Biochemist: The target is an HTH araC/xylS-type domain-containing protein from Streptomyces: MTEHPQPASRSRQGVIEAIRWTEDHLDQKFNVEDLAIRAHVSRKTFQRHFHAVTGSAPLEWLIARRIDLAKHLLETTNLPIRAVARRSGFHGESLFRYHWRRLMGGTPSAWRTHRSKDQQSA

The starting nanobody, numbered sequentially along its chain, is: QVQLVESGGGSVQAGGSLRLSCAASGRTFGLVLMAWFRQAPGKERENVAVIRLSGGSTYYAESVKGRFTISRDNAKNTVYLQMNSLKPEDTAVYYCAALTLNPIDVTPPEYYLYWGQGTQVTVSS

Structural biologist: All structures and outcomes here are computed predictions, untested by experiment.

Biochemist: What happens with p.Arg27Leu and p.Phe29Tyr in the binder's CDR1? Arg27 only grazes target Leu69, while Phe29 rests against target Asp68, Leu69 and His72.

Structural biologist: This variant is more likely to bind, by the model, and becomes the best design so far. Leu27 sits against target Leu69 and His72. Tyr29 contacts target Asp68, Lys71, His72, Glu75 and Trp111, and hydrogen-bonds to Glu75, Arg115 and, through its backbone, Arg65. Binder Leu101 also gains contact with target Trp61, and binder Tyr114 a hydrogen bond to target Glu23. Leucine's nonpolar surface and tyrosine's hydroxyl may both help, but their shares can't be separated.

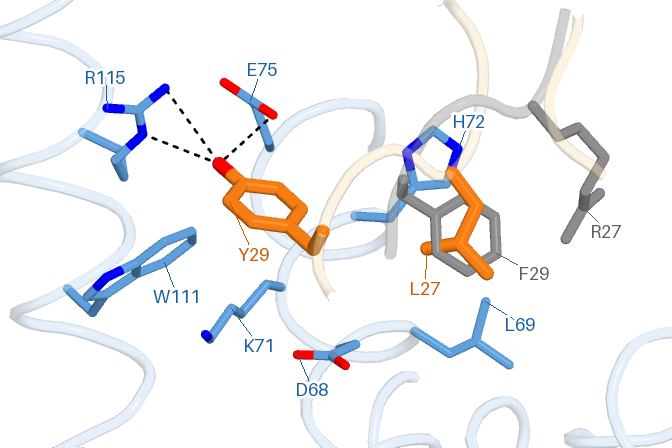
Mutations p.Arg27Leu and p.Phe29Tyr, with old side chains gray, new ones orange and target residues, including Leu69, His72 and Glu75, blue. Here and below, any dashes link polar atoms that lie close in one sampled model; the text goes by what most predictions agree on, which may be fewer bonds.

Biochemist: What about p.Gly30Phe with p.Leu113Ala? Gly30 in CDR1 brushes target Arg65 and Asp68, and Leu113 in CDR3 lies against target Ile19, Arg20 and Glu23.

Structural biologist: The model rates this far less likely to bind than the best design so far. It can't place the binder reliably, so there are no new contacts to read. Added bulk at 30, lost packing at 113 or both could be responsible.

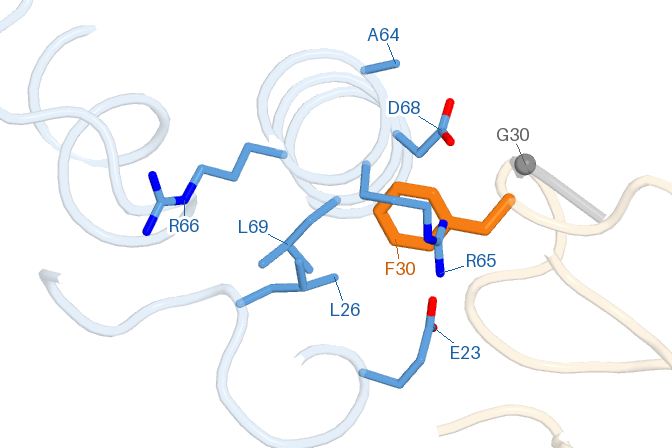
Mutation p.Gly30Phe, laid onto the earlier design's pose, near target Glu23, Arg65 and Asp68.

Biochemist: And p.Gly30Ile with p.Tyr114Ala, replacing that same glycine and the tyrosine that hydrogen-bonds to target Glu23?

Structural biologist: Binding is predicted to be much less likely, and no dependable pose emerges. Alanine can't make tyrosine's side-chain hydrogen bond, and branched isoleucine may crowd CDR1, so either mutation could be at fault.

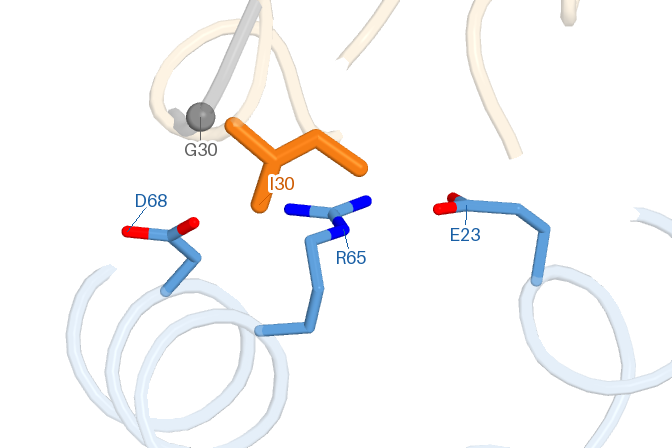
Mutation p.Gly30Ile beside target Glu23, Arg65 and Asp68.

Biochemist: How does p.Gly26Tyr fare? That CDR1 glycine has only a glancing contact with target His72.

Structural biologist: It is less likely to bind, by the model. The new ring finds no steady partner, while binder Tyr29 loses its backbone hydrogen bond to target Arg65 and its contact with Trp111. Replacing the glycine may shift the loop enough to unseat Tyr29.

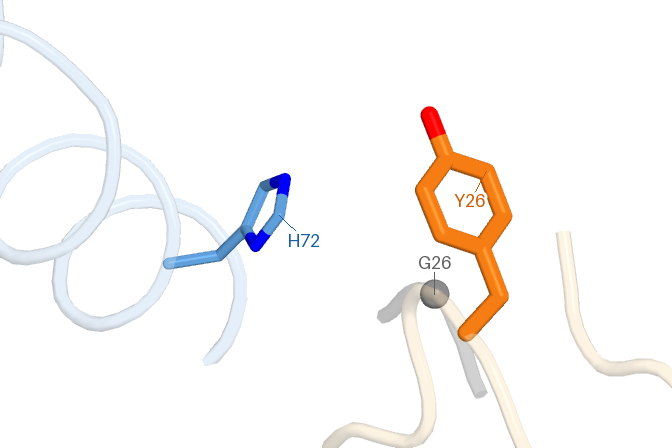
Mutation p.Gly26Tyr with target His72.

Biochemist: In CDR3, Asn102 lightly touches target Val53 and Thr54. What does p.Asn102Ser do?

Structural biologist: The predicted chance of binding is about the same, and the mutation isn't kept. Serine skims target Thr54, and binder Tyr111 picks up contact with target Arg12. One small polar residue seems to serve as well as the other here.

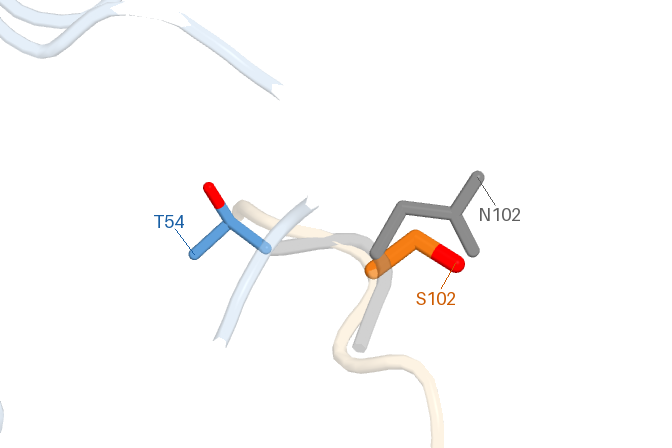
Mutation p.Asn102Ser next to target Thr54.

Biochemist: What if p.Gly30Ser, beside target Arg65 and Asp68, comes with p.Tyr111Asp? That CDR3 tyrosine leans on target Ile16 and Val53.

Structural biologist: By the model, this pair is far less likely to bind, and the binder's position is uncertain. Aspartate would put a charge where a ring covers nonpolar side chains, and even serine may disturb position 30. Neither effect is isolated.

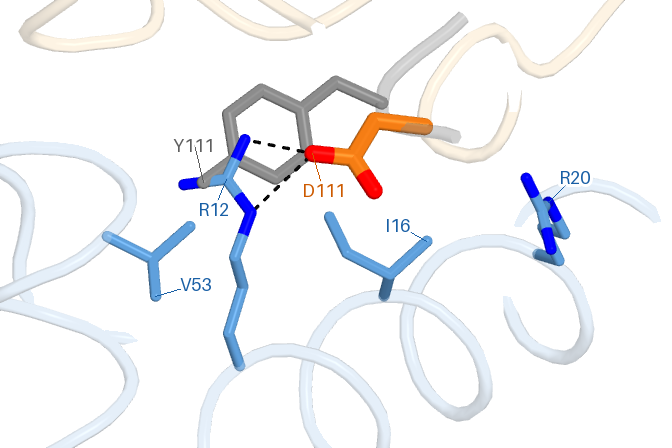
Mutation p.Tyr111Asp with target Arg12, Ile16, Arg20 and Val53.

Biochemist: Leu101 in CDR3 nestles against target Ile19, Thr54 and Trp61. How does p.Leu101Met compare?

Structural biologist: The model finds it about as likely to bind, so leucine stays. Methionine retains target Ile19 and Thr54, though not Trp61. A hydrophobic side chain of similar size apparently does much the same job.

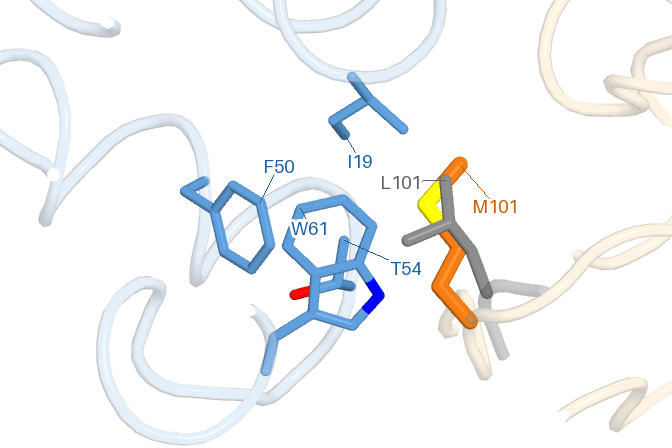
Mutation p.Leu101Met among target Ile19, Phe50, Thr54 and Trp61.

Biochemist: What about p.Gly30Tyr alone, at the glycine bordering target Arg65 and Asp68?

Structural biologist: That variant is much less likely to bind, by the model, and has no trustworthy pose. A change at 30 is therefore enough by itself. There may be no room for a side chain, or the loop may need a backbone shape that glycine adopts most easily.

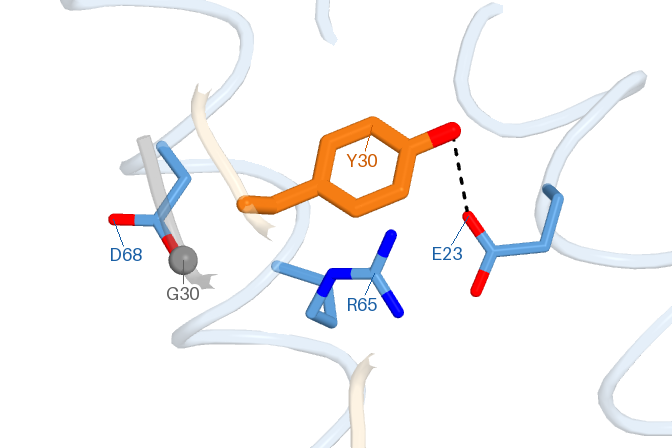
Mutation p.Gly30Tyr near target Glu23, Arg65 and Asp68.

Biochemist: Leu99 in CDR3 makes no steady contact with the target. What comes of p.Leu99Thr?

Structural biologist: Binding becomes more likely in the model, making this the best design so far. Thr99 has no steady target contact either, but its loop's contacts change. Binder Asn102 gains a backbone-to-backbone hydrogen bond with target Val53, and binder Tyr111 meets target Arg12. Meanwhile, binder Leu101 leaves target Thr54 and Trp61, and binder Glu110 loses its backbone hydrogen bond to target Arg20. The benefit is probably indirect, through the shape of CDR3.

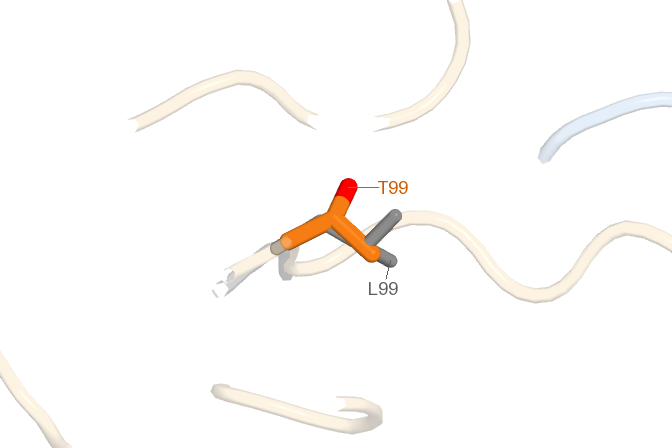
Mutation p.Leu99Thr, with no target residue close enough to draw.

Biochemist: And p.Leu113Ala alone? The leucine now touches target Glu23, and its backbone hydrogen-bonds to target Arg20.

Structural biologist: The model makes it less likely to bind than the Thr99 design. Alanine hardly reaches target Arg20, and the contacts just gained by binder Asn102 and Tyr111 disappear. Binder Leu101 regains target Trp61, and binder Glu110 its bond to target Arg20, evidently without compensating. Leucine's bulk may help hold CDR3 in place.

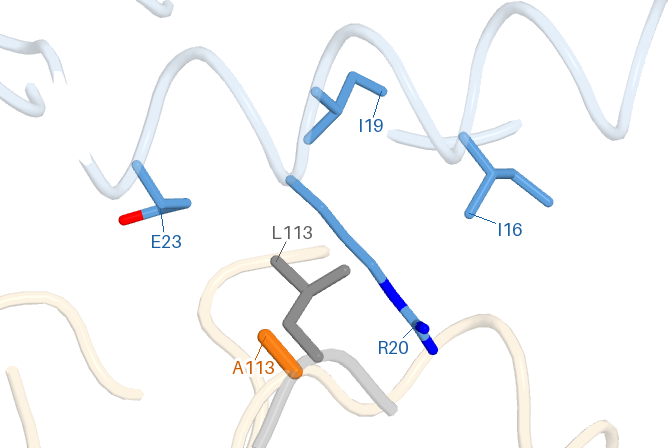
Mutation p.Leu113Ala with target Ile16, Ile19, Arg20 and Glu23.

Biochemist: Binder Leu27 rests on target Leu69 and His72. What does p.Leu27His bring?

Structural biologist: A design that is less likely to bind, by the model. Histidine keeps both contacts and adds target Asp68, while binder Glu110, Tyr112 and Leu113 gain contacts with target Arg20. Those gains don't explain the result, though a polar ring may suit target Leu69 less well than leucine does.

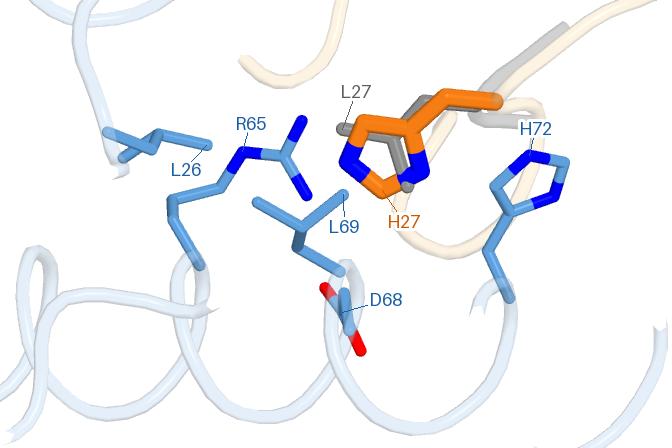
Mutation p.Leu27His beside target Asp68, Leu69 and His72.

Biochemist: How about p.Glu110Ile with p.Tyr111Met in CDR3? Glu110 forms a salt bridge with target Arg12, and Tyr111 covers target Arg12, Ile16 and Val53.

Structural biologist: The predicted likelihood of binding falls sharply. Both residues land on a different part of the target, Ile110 on target Glu60 and Trp61 and Met111 on target Leu103, and binder Tyr29 loses target His72. Removing the charge and the ring together probably frees this stretch from the patch around target Arg12.

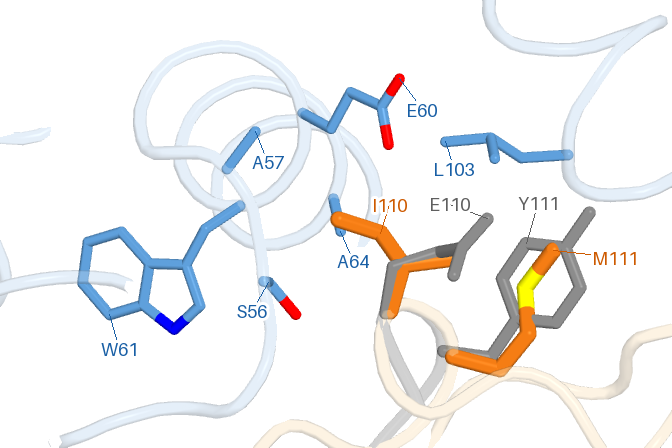
Mutations p.Glu110Ile and p.Tyr111Met, with the old binder laid onto the new pose, near target Glu60, Trp61 and Leu103.

Biochemist: What does p.Gly30Asn do where the glycine skirts target Arg65 and Asp68?

Structural biologist: It leaves the design far less likely to bind, by the model, with no reliable placement. A modest polar side chain fares like the aromatic one, which suggests a need for glycine's tiny size or backbone freedom.

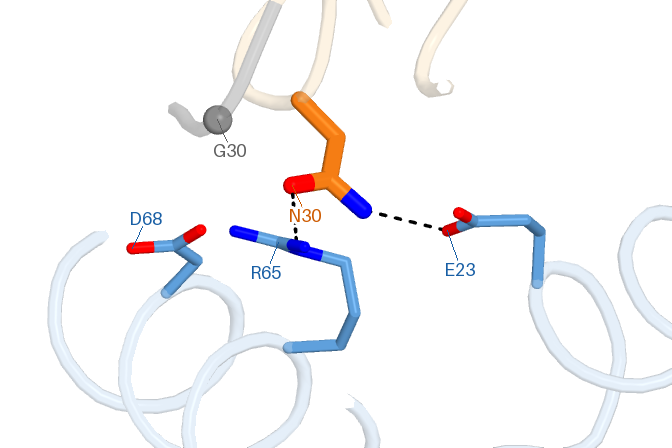
Mutation p.Gly30Asn with target Glu23, Arg65 and Asp68.

Biochemist: And p.Leu27Tyr with p.Asn102Thr? Leu27 contacts target Leu69 and His72, while Asn102 touches target Thr54 and has its backbone bond with target Val53.

Structural biologist: Together they make binding much less likely in the prediction. Tyr27 contacts target Leu26, Asp68, Leu69 and His72, and hydrogen-bonds to the backbone of Arg65 and Leu69. Thr102 bonds to the target backbone at Thr54 instead of Val53, and the backbone of binder Tyr112 bonds to target Arg20. These contacts give no clear explanation, although the lost Val53 bond may matter.

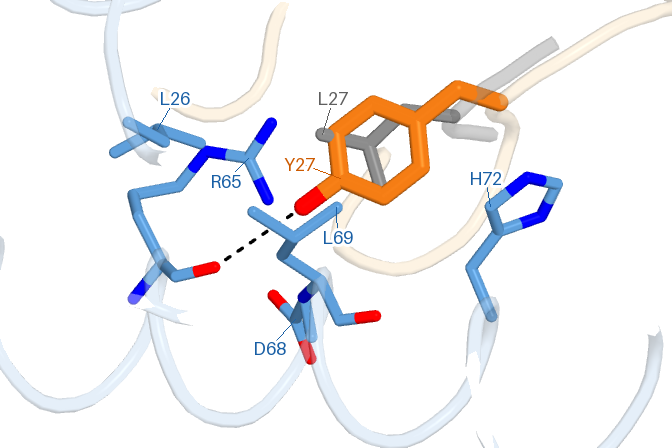
Mutation p.Leu27Tyr among target Leu26, Arg65, Asp68, Leu69 and His72.

Biochemist: Binder Leu101 currently sits on target Ile19 and Val53. What happens with p.Leu101Gln?

Structural biologist: By the model, it is less likely to bind. Glutamine touches the same two residues, binder Thr100 loses target Arg65, and binder Leu113 gains packing against target Arg20. Since methionine is tolerated here, the likely cost is pressing a polar amide against a hydrophobic patch.

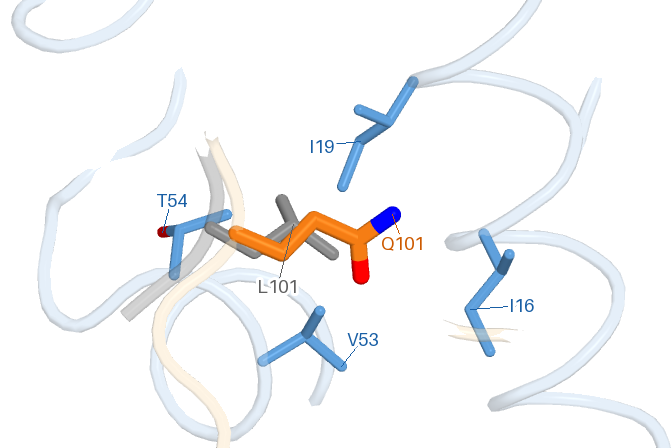
Mutation p.Leu101Gln with target Ile16, Ile19, Val53 and Thr54.

Biochemist: What about p.Leu101Trp on that same patch, with p.Leu113Ser where leucine meets target Arg20 and Glu23?

Structural biologist: This variant is predicted to be far less likely to bind. Trp101 spreads over target Ile16, Ile19, Val53 and Thr54, Ser113 hydrogen-bonds to target Glu23, and binder Ile104 engages target Val53. In CDR1, Tyr29 takes over target Leu69 from Leu27 but loses target Lys71 and its bond to Arg65. The large ring may tilt the binder, though losing Leu113 could also contribute.

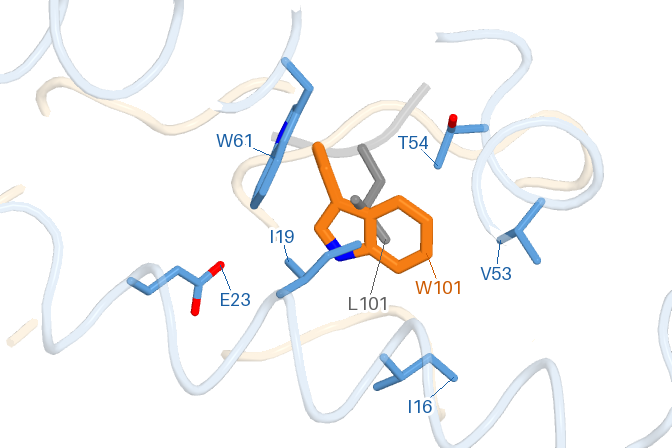
Mutation p.Leu101Trp near target Ile16, Ile19, Val53 and Thr54.

Biochemist: Thr100 in CDR3 hydrogen-bonds to target Glu23 and touches target Arg65. How does p.Thr100Val do?

Structural biologist: It is more likely to bind, by the model, and is carried forward as the best design so far. Valine fits against target Glu23, Trp61 and Arg65, while binder Leu113 loses target Glu23. Swapping a hydroxyl for a methyl preserves the branched shape, and packing against the target's tryptophan may be worth more than a hydrogen bond that competes with water.

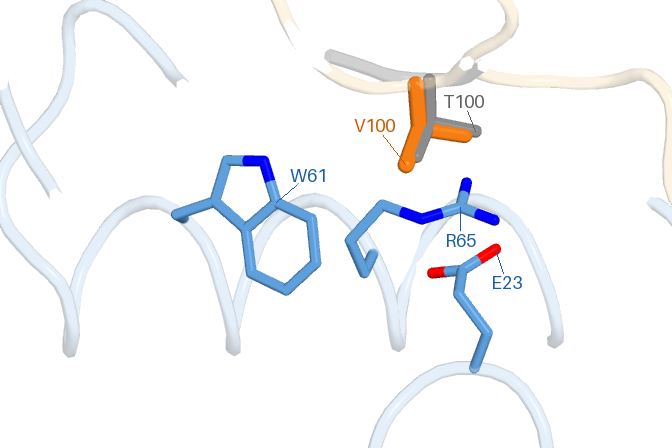
Mutation p.Thr100Val with target Glu23, Trp61 and Arg65.

Biochemist: And p.Asn102Phe, where asparagine touches target Thr54 and shares a backbone hydrogen bond with target Val53?

Structural biologist: The model judges it less likely to bind. The backbone bond survives, but contact with target Thr54 goes, and binder Val100 loses target Trp61. The ring seems to disturb nearby packing without adding any of its own.

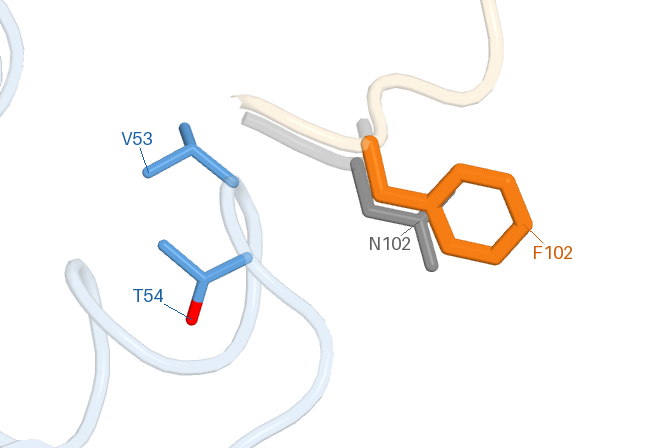
Mutation p.Asn102Phe beside target Val53 and Thr54.

Biochemist: Which design comes out best overall?

Structural biologist: The one carrying p.Arg27Leu, p.Phe29Tyr, p.Leu99Thr and p.Thr100Val. By the model, it is far more likely to bind than the starting nanobody, and its interface is confidently predicted. Its sequence is: QVQLVESGGGSVQAGGSLRLSCAASGLTYGLVLMAWFRQAPGKERENVAVIRLSGGSTYYAESVKGRFTISRDNAKNTVYLQMNSLKPEDTAVYYCAATVLNPIDVTPPEYYLYWGQGTQVTVSS

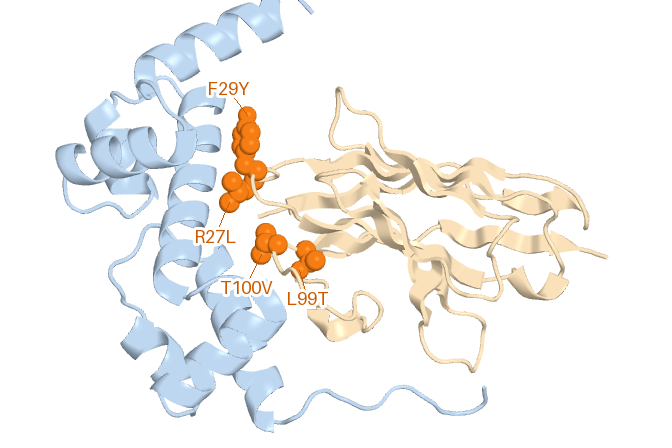
The whole final complex, with the target pale blue, the binder pale orange and side chains that differ from the start as orange spheres.

Biochemist: So what does this target want from a binder?

Structural biologist: In CDR1, the predictions favor leucine at 27 against target Leu69 and His72, and tyrosine at 29 reaching target Glu75 and Trp111. They favor keeping glycine at 26 and especially at 30.

In CDR3, they favor threonine at 99, probably for loop shape, and nonpolar valine at 100 against target Trp61. Position 101 suits a medium-sized hydrophobic side chain on target Ile19 and Val53, and 102 a small polar residue such as asparagine, with its backbone bonded to target Val53. Leucine at 113 holds target Arg20. Binder Tyr111, on target Arg12 and Ile16, and binder Tyr114, bonded to target Glu23, also look worth keeping, though neither is changed alone.

The predictions argue against polar replacements at 27 or 101, a bulky ring at 102 and trimming 113. They also caution against judging a mutation by its added contacts, since it can gain some while loosening others across the interface.